Interviewer: The target is a helix-turn-helix transcriptional regulator from Gammaproteobacteria.

Target sequence: MNLSYFSGFKIKALRLKENKNLQEVSEGLGITKTYLSLIENGKKKPSKKIIYKAAHYFSVPENSLVESSSFLQDLAKVADEIDLSDLIVAFEILSKKE

Starting binder: MESPLERFIALLRELRERGDIELLIELFHYVVQPKLESPDSEESEELREKVERVQDDLEKLLQ

Structure prediction before any mutation:
Amino acid sequence: MNLSYFSGFKIKALRLKENKNLQEVSEGLGITKTYLSLIENGKKKPSKKIIYKAAHYFSVPENSLVESSSFLQDLAKVADEIDLSDLIVAFEILSKKE
Amino acid sequence: MESPLERFIALLRELRERGDIELLIELFHYVVQPKLESPDSEESEELREKVERVQDDLEKLLQ
Repeated sequence: MNLSYFSGFKIKALRLKENKNLQEVSEGLGITKTYLSLIENGKKKPSKKIIYKAAHYFSVPENSLVESSSFLQDLAKVADEIDLSDLIVAFEILSKKE
Repeated sequence: MESPLERFIALLRELRERGDIELLIELFHYVVQPKLESPDSEESEELREKVERVQDDLEKLLQ
């Protein structure tokens, strides 16, 4: 299992999708709200134990929290040719509600 | 011919039209975070703030 900041961002996305706050999820994972916030904001990498607990809490496979799908990797190859500022602009365009 | 940026935007638009917002957010982090953490990246306060704004806006689409 490769630990990365990607896992923390996935945990945040799952929490928001289920419309749960930091308190509810941190209690479910058996960690502090502060530690969960650090994980979700990319300031700390979640441990293997936290990944296991999060997978069970959200009912998803452990691998979904640590590995990228081949489809995601193929899309990311298109991004390899694009600098950071242009990538951010692209996502900014798609982030607008219309 | 489509530039790489134009092609990427078209792919992202397709994801949003399908309702794959979670995947759109995952892709954002997958391609942006490594470039921010790259030893060769020149990170500025303005760029970091823009990343945070875009992240927040994308997450609002889930809610």

Designer: Every structure and change in binding discussed here is computed, not measured.

Interviewer: If the binder takes L11M, L23W and V54R, does predicted binding suffer?

Designer: Yes, it does, so the starting design remains our baseline. M11 still meets target L75. But in helix 2, L23 rests against target F71 and L72, whereas W23 only grazes L72. In helix 3, R54 keeps target E92 and trades F91 for I88. Bulkier side chains may fit these nonpolar surfaces poorly, though no single substitution can be blamed.

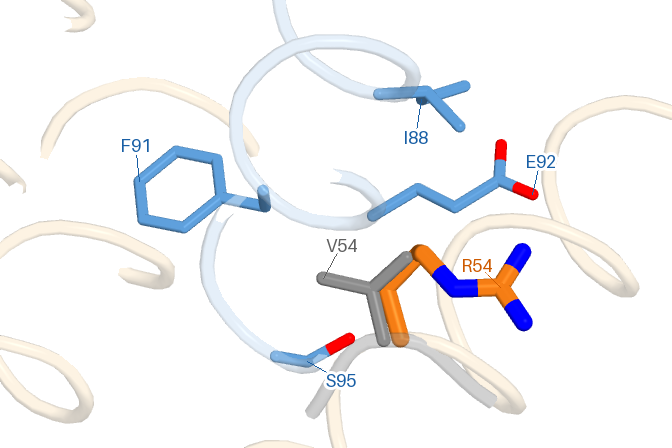
V54R beside target I88, F91, E92 and S95, with the old side chain gray, the new one orange and target residues blue. The close-ups each come from a single predicted structure, whose polar contacts are dashed; the text goes by what most predictions agree on, which may be fewer bonds.

Interviewer: Is the F28Y mutant predicted to be stronger or weaker than the baseline?

Designer: Neither; it comes out about equal and is not kept. Both rings lie against target F91 from helix 2, and the added hydroxyl seems to contribute little.

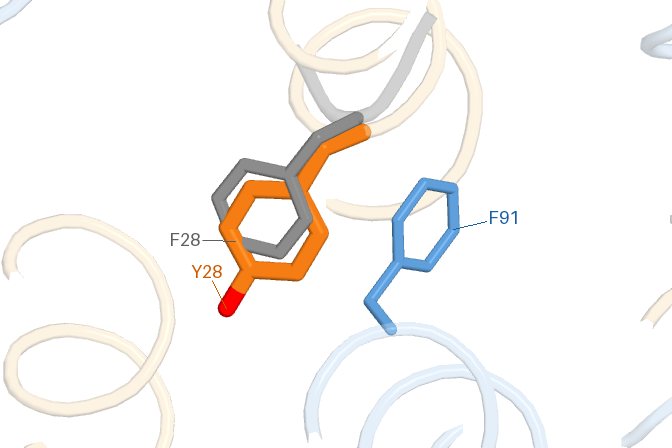
F28Y beside target F91.

Interviewer: Would H29E hurt how the binder sticks?

Designer: Yes, it's predicted to hurt. H29, in helix 2, leans on target F9, while glutamate finds no lasting partner. The salt bridge from binder E22 to target K17 also disappears. A carboxylate may be a poorer neighbour for an aromatic ring, at least in this version of the helix.

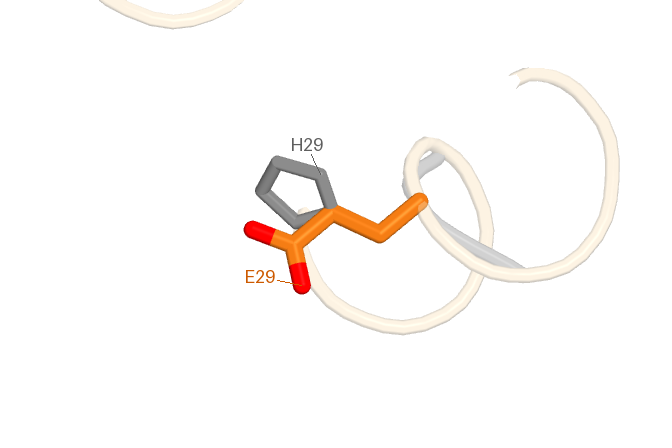
H29E, with the old binder laid onto the new pose and no target residue close enough to draw.

Interviewer: Is a mutant with R16M, D57R and E59I worth synthesizing for tighter binding?

Designer: No, it is expected to bind worse. In the baseline, helix 1's R16 hydrogen-bonds to the backbone of target L94 and K96. In helix 3, D57 brushes target S95 and K96, and E59 forms a salt bridge with target K12. Methionine and isoleucine cannot supply those polar bonds, which may matter. However, the mutant cannot be placed reliably on the target, so its contacts are unknown.

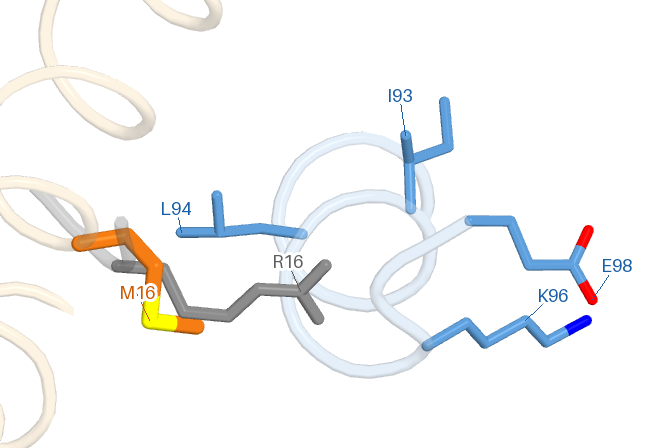
R16M with target I93, L94, K96 and E98.

Interviewer: With E26V, Y30L and E37R, does binding suffer?

Designer: No, predicted binding improves greatly, and this becomes the baseline. In helix 2, V26 gives up a salt bridge to target K10, but still touches K10 and F6 and adds F9. Position 30 changes surfaces: tyrosine lies against target S68, L72 and A76, whereas leucine nestles among M1, L3, Y5, F6 and F9. Loop residue 37 leaves target Y5, and its new positive charge sits near target K43, which is hardly favorable. I infer that covering the target's hydrophobic N-terminal patch drives the gain, though the substitutions are not separated.

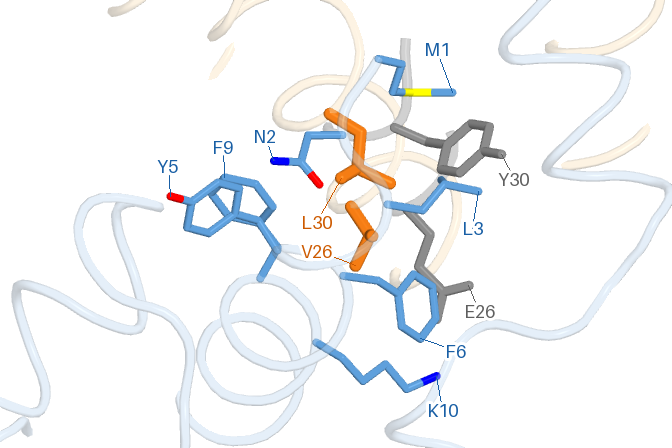
Y30L and E26V with target M1, N2, L3, Y5, F6, F9 and K10.

Interviewer: Do R18F, L30Y and K50M make a stronger binder or a weaker one?

Designer: A much weaker one, by prediction. Restoring tyrosine at 30 abandons the N-terminal patch for target A76. In helix 1, R18 only skims target F71, and F18 has no consistent partner. In helix 3, M50 retains target I88 but cannot form lysine's salt bridge to E92. The result fits the idea that L30 matters, although the lost charge pair could contribute.

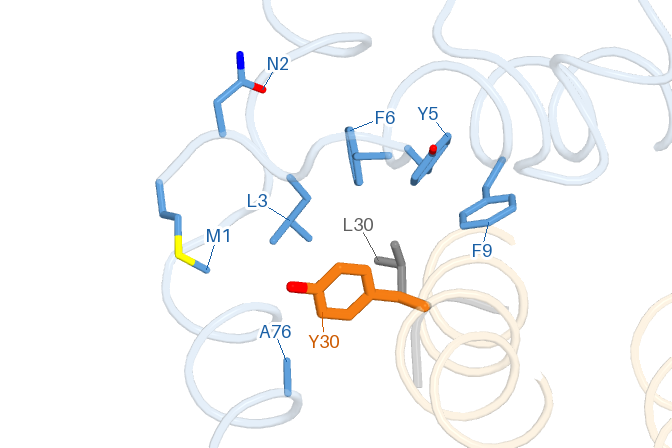
L30Y with target M1, N2, L3, Y5, F6, F9 and A76.

Interviewer: Would F8L, L36F and E59M hurt?

Designer: Yes, they're predicted to. Helix 1's F8 fills a hydrophobic pocket formed by target L75, V78, A79, I82, L87, A90 and F91. The smaller leucine reaches only L75 and I82. Meanwhile, loop residue 36 still meets target L84, and M59 still meets target L16. An underfilled pocket is the likeliest explanation.

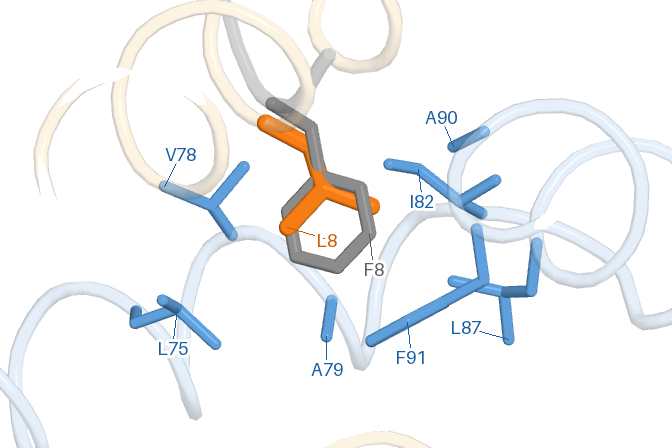
F8L with target L75, V78, A79, I82, L87, A90 and F91.

Interviewer: Is V54T worth making?

Designer: Probably not; predicted binding looks unchanged, and valine stays. Threonine has nearly the same branched shape and also touches target F91 and E92. This spot seems to tolerate a hydroxyl on a compact side chain.

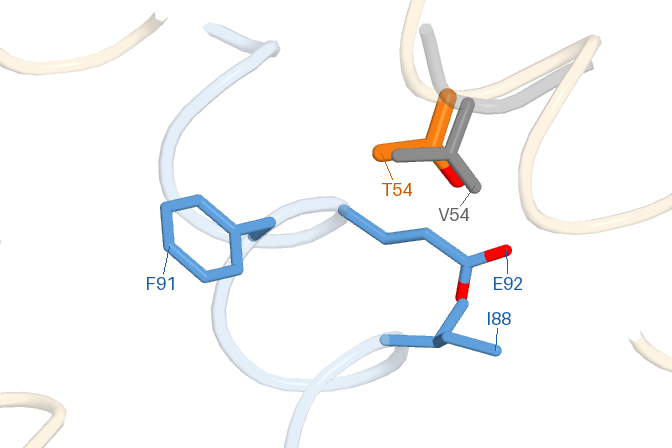
V54T with target I88, F91 and E92.

Interviewer: If L5F is made, does binding suffer?

Designer: No, it should hold steady, so the baseline stands. Near the start of helix 1, the ring keeps leucine's contact with target D86 and extends to A90. The extra reach brings no evident benefit.

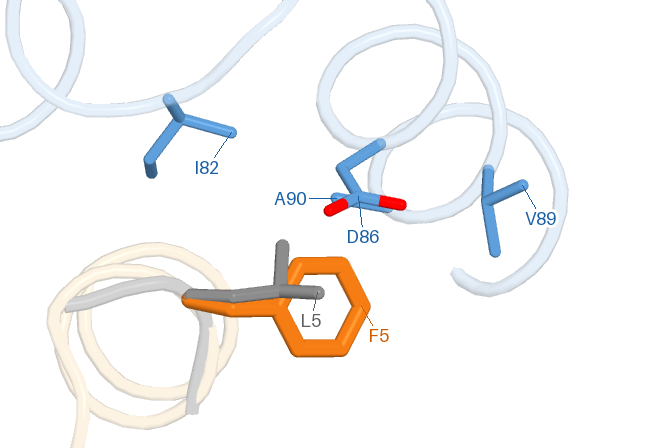
L5F with target I82, D86, V89 and A90.

Interviewer: Which describes E22I, stronger or weaker?

Designer: Stronger in the prediction, and it is carried forward. E22, early in helix 2, touches target A13 and forms a salt bridge with K17. Isoleucine loses the charge pairing, but stays against both and adds target K10 and L14. Lysines have long hydrocarbon stems, so this charged-looking site can offer a nonpolar surface. Covering it apparently outweighs the salt bridge.

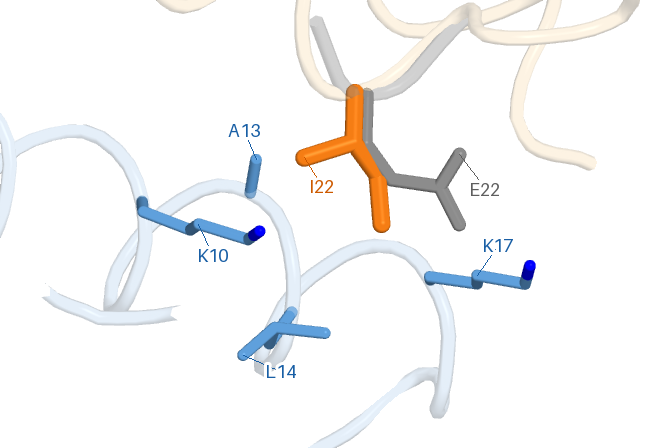
E22I with target K10, A13, L14 and K17.

Interviewer: Would R7K, R13Y and Q33R hurt binding?

Designer: Yes, the model says so. In helix 1, K7 loses arginine's faint touch on target V78, while Y13 keeps target L94 and adds I93. In helix 2, R33 meets target F9 just as glutamine does. Elsewhere, binder F8 slips from target A90 and binder I22 from target L14. With gains and losses mixed, the contacts give no clear cause.

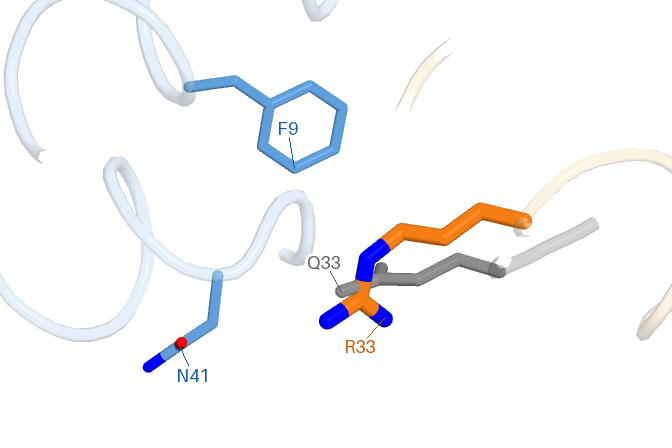
Q33R with target F9 and N41.

Interviewer: Is the mutant with L5E, F28L and K35R worth synthesizing?

Designer: No, it probably binds worse, going by the prediction. E5 puts a negative charge beside target D86, where repulsion is plausible. L28 still reaches target F91. In helix 2, R35 preserves lysine's hydrogen bond to the backbone of target I82 and its contact with L84, but loses L87. Any of these substitutions could contribute.

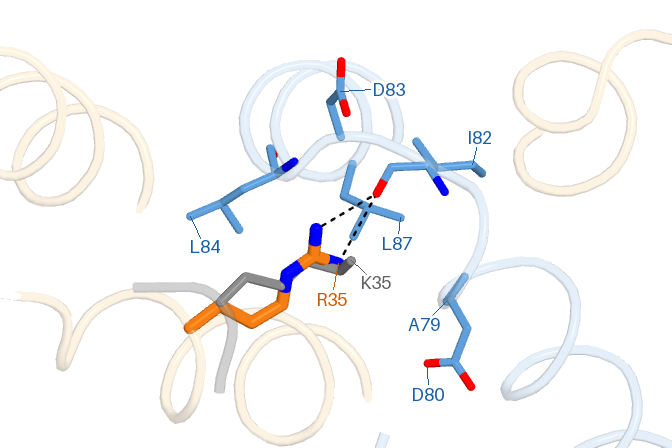
K35R with target A79, D80, I82, D83, L84 and L87.

Interviewer: Does binding suffer with L36F, D57R and L62F?

Designer: Yes, predicted binding falls. This time F36 loses the hold that leucine has on target L84. R57 makes fuller contact with target S95, and F62, near the end of helix 3, keeps target L16 and K17. The loop's lost contact is a suspect, though the earlier mutant carrying F36 retains it.

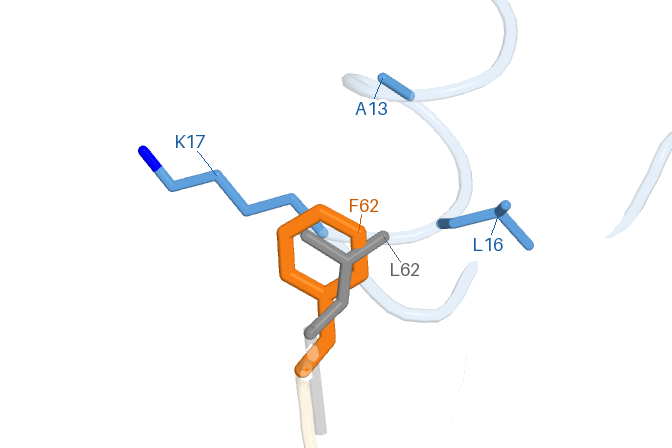
L62F with target A13, L16 and K17.

Interviewer: Is F8Y a stronger binder or a weaker one?

Designer: A weaker one, as modelled. Tyrosine occupies most of the same pocket and even hydrogen-bonds to the backbone of target L75. But it loses target A90, and binder P4 and L11 lose target E81 and F71, respectively. The new bond may not repay the cost of burying a hydroxyl and shifting helix 1.

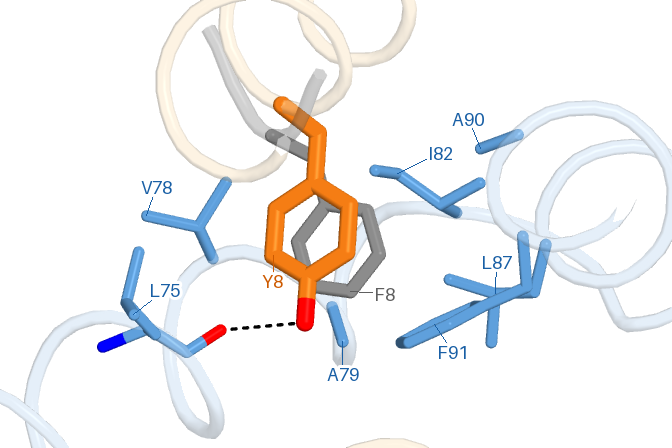
F8Y with target L75, V78, A79, I82, L87, A90 and F91.

Interviewer: Would I9Y, L27I and K50R hurt?

Designer: No, they should help, and they join the baseline. In helix 1, I9 touches only target A90, while tyrosine also spreads over I93 and L94. In helix 2, I27 keeps target L72 and L75 but releases F91. By now K50 only grazes target I88; arginine settles against it and restores the salt bridge to E92. Broader coverage and the charge pair both plausibly help, but the credit belongs to the set.

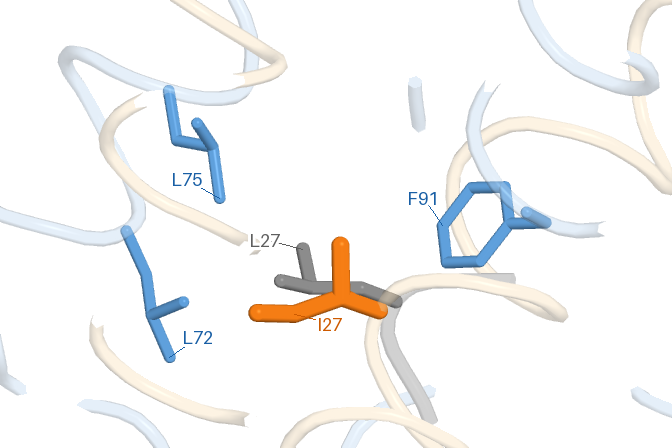
L27I with target L72, L75 and F91.

Interviewer: Are H29E, R53E and V54T worth making together?

Designer: Probably not; computed binding is about the same, so none is kept. T54 again meets target F91 and E92, and helix 3's position 53 has no stable target partner with either charge. Here E29 keeps contact with target F9, unlike before. The earlier penalty may therefore depend on the surrounding residues, or be offset by the accompanying substitutions.

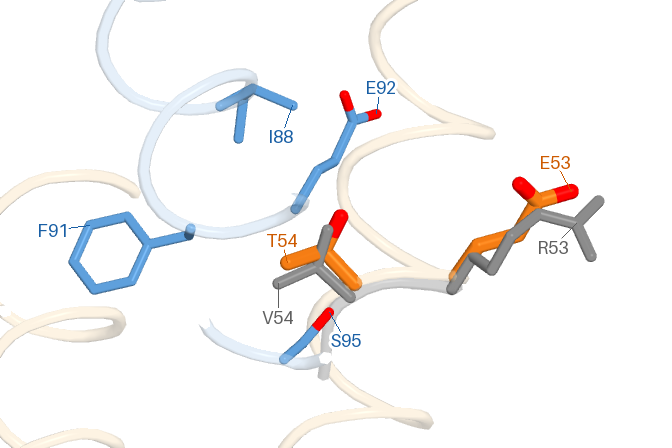
V54T and R53E with target I88, F91, E92 and S95.

Interviewer: If E59D is made, does binding suffer?

Designer: Yes, predicted binding drops sharply. Glutamate rests against target L16, which aspartate, one carbon shorter, scarcely reaches. Binder L62 also loses that leucine, and binder I22 loses target L14. Reach may matter here, although these modest changes do not fully explain so large a drop.

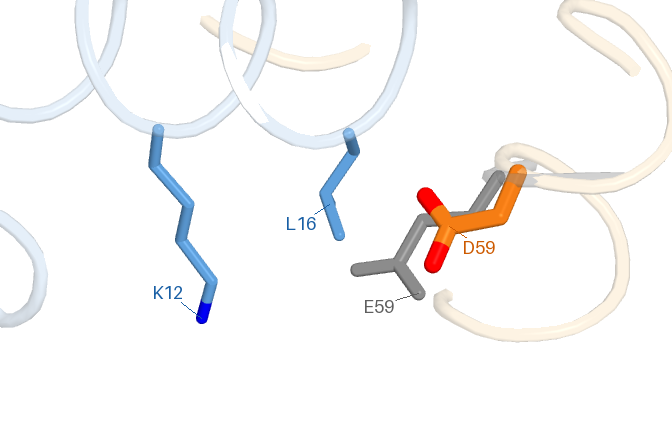
E59D with target K12 and L16.

Interviewer: Which design is best overall?

Designer: The one carrying I9Y, E22I, E26V, L27I, Y30L, E37R and K50R. It is predicted to bind far better than the start, with a confidently modelled interface.

Final sequence: MESPLERFYALLRELRERGDIILLIVIFHLVVQPKLRSPDSEESEELRERVERVQDDLEKLLQ

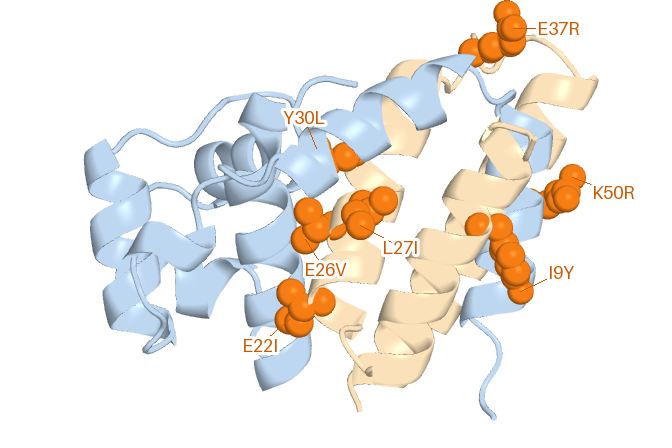
The whole final complex, with the target pale blue, the binder pale orange and side chains that differ from the start as orange spheres.

Interviewer: What does this target want from a binder?

Designer: The predictions favor broad nonpolar coverage of two regions. At the target's N-terminal end, they favor aliphatic side chains along binder helix 2: isoleucine at 22 against target A13, L14 and the neighbouring lysines, and valine at 26 with leucine at 30 over target F6 and F9. Farther along the target, they favor phenylalanine at binder position 8 in the pocket between L75 and F91. The best design also lays Y9 over target I93 and L94, and keeps a compact side chain at 54.

Polar contacts complete the modelled interface: binder R16 and K35 bond to the target backbone, and binder R50 pairs with target E92. Position 59 does best keeping glutamate's reach to target L16.

The clearest things to avoid are tyrosine at 8 and aspartate at 59. Combined substitutions also argue, less firmly, against leucine at 8, tyrosine at 30, bulky replacements at 23, 36 and 54, and an acid at 5 beside target D86.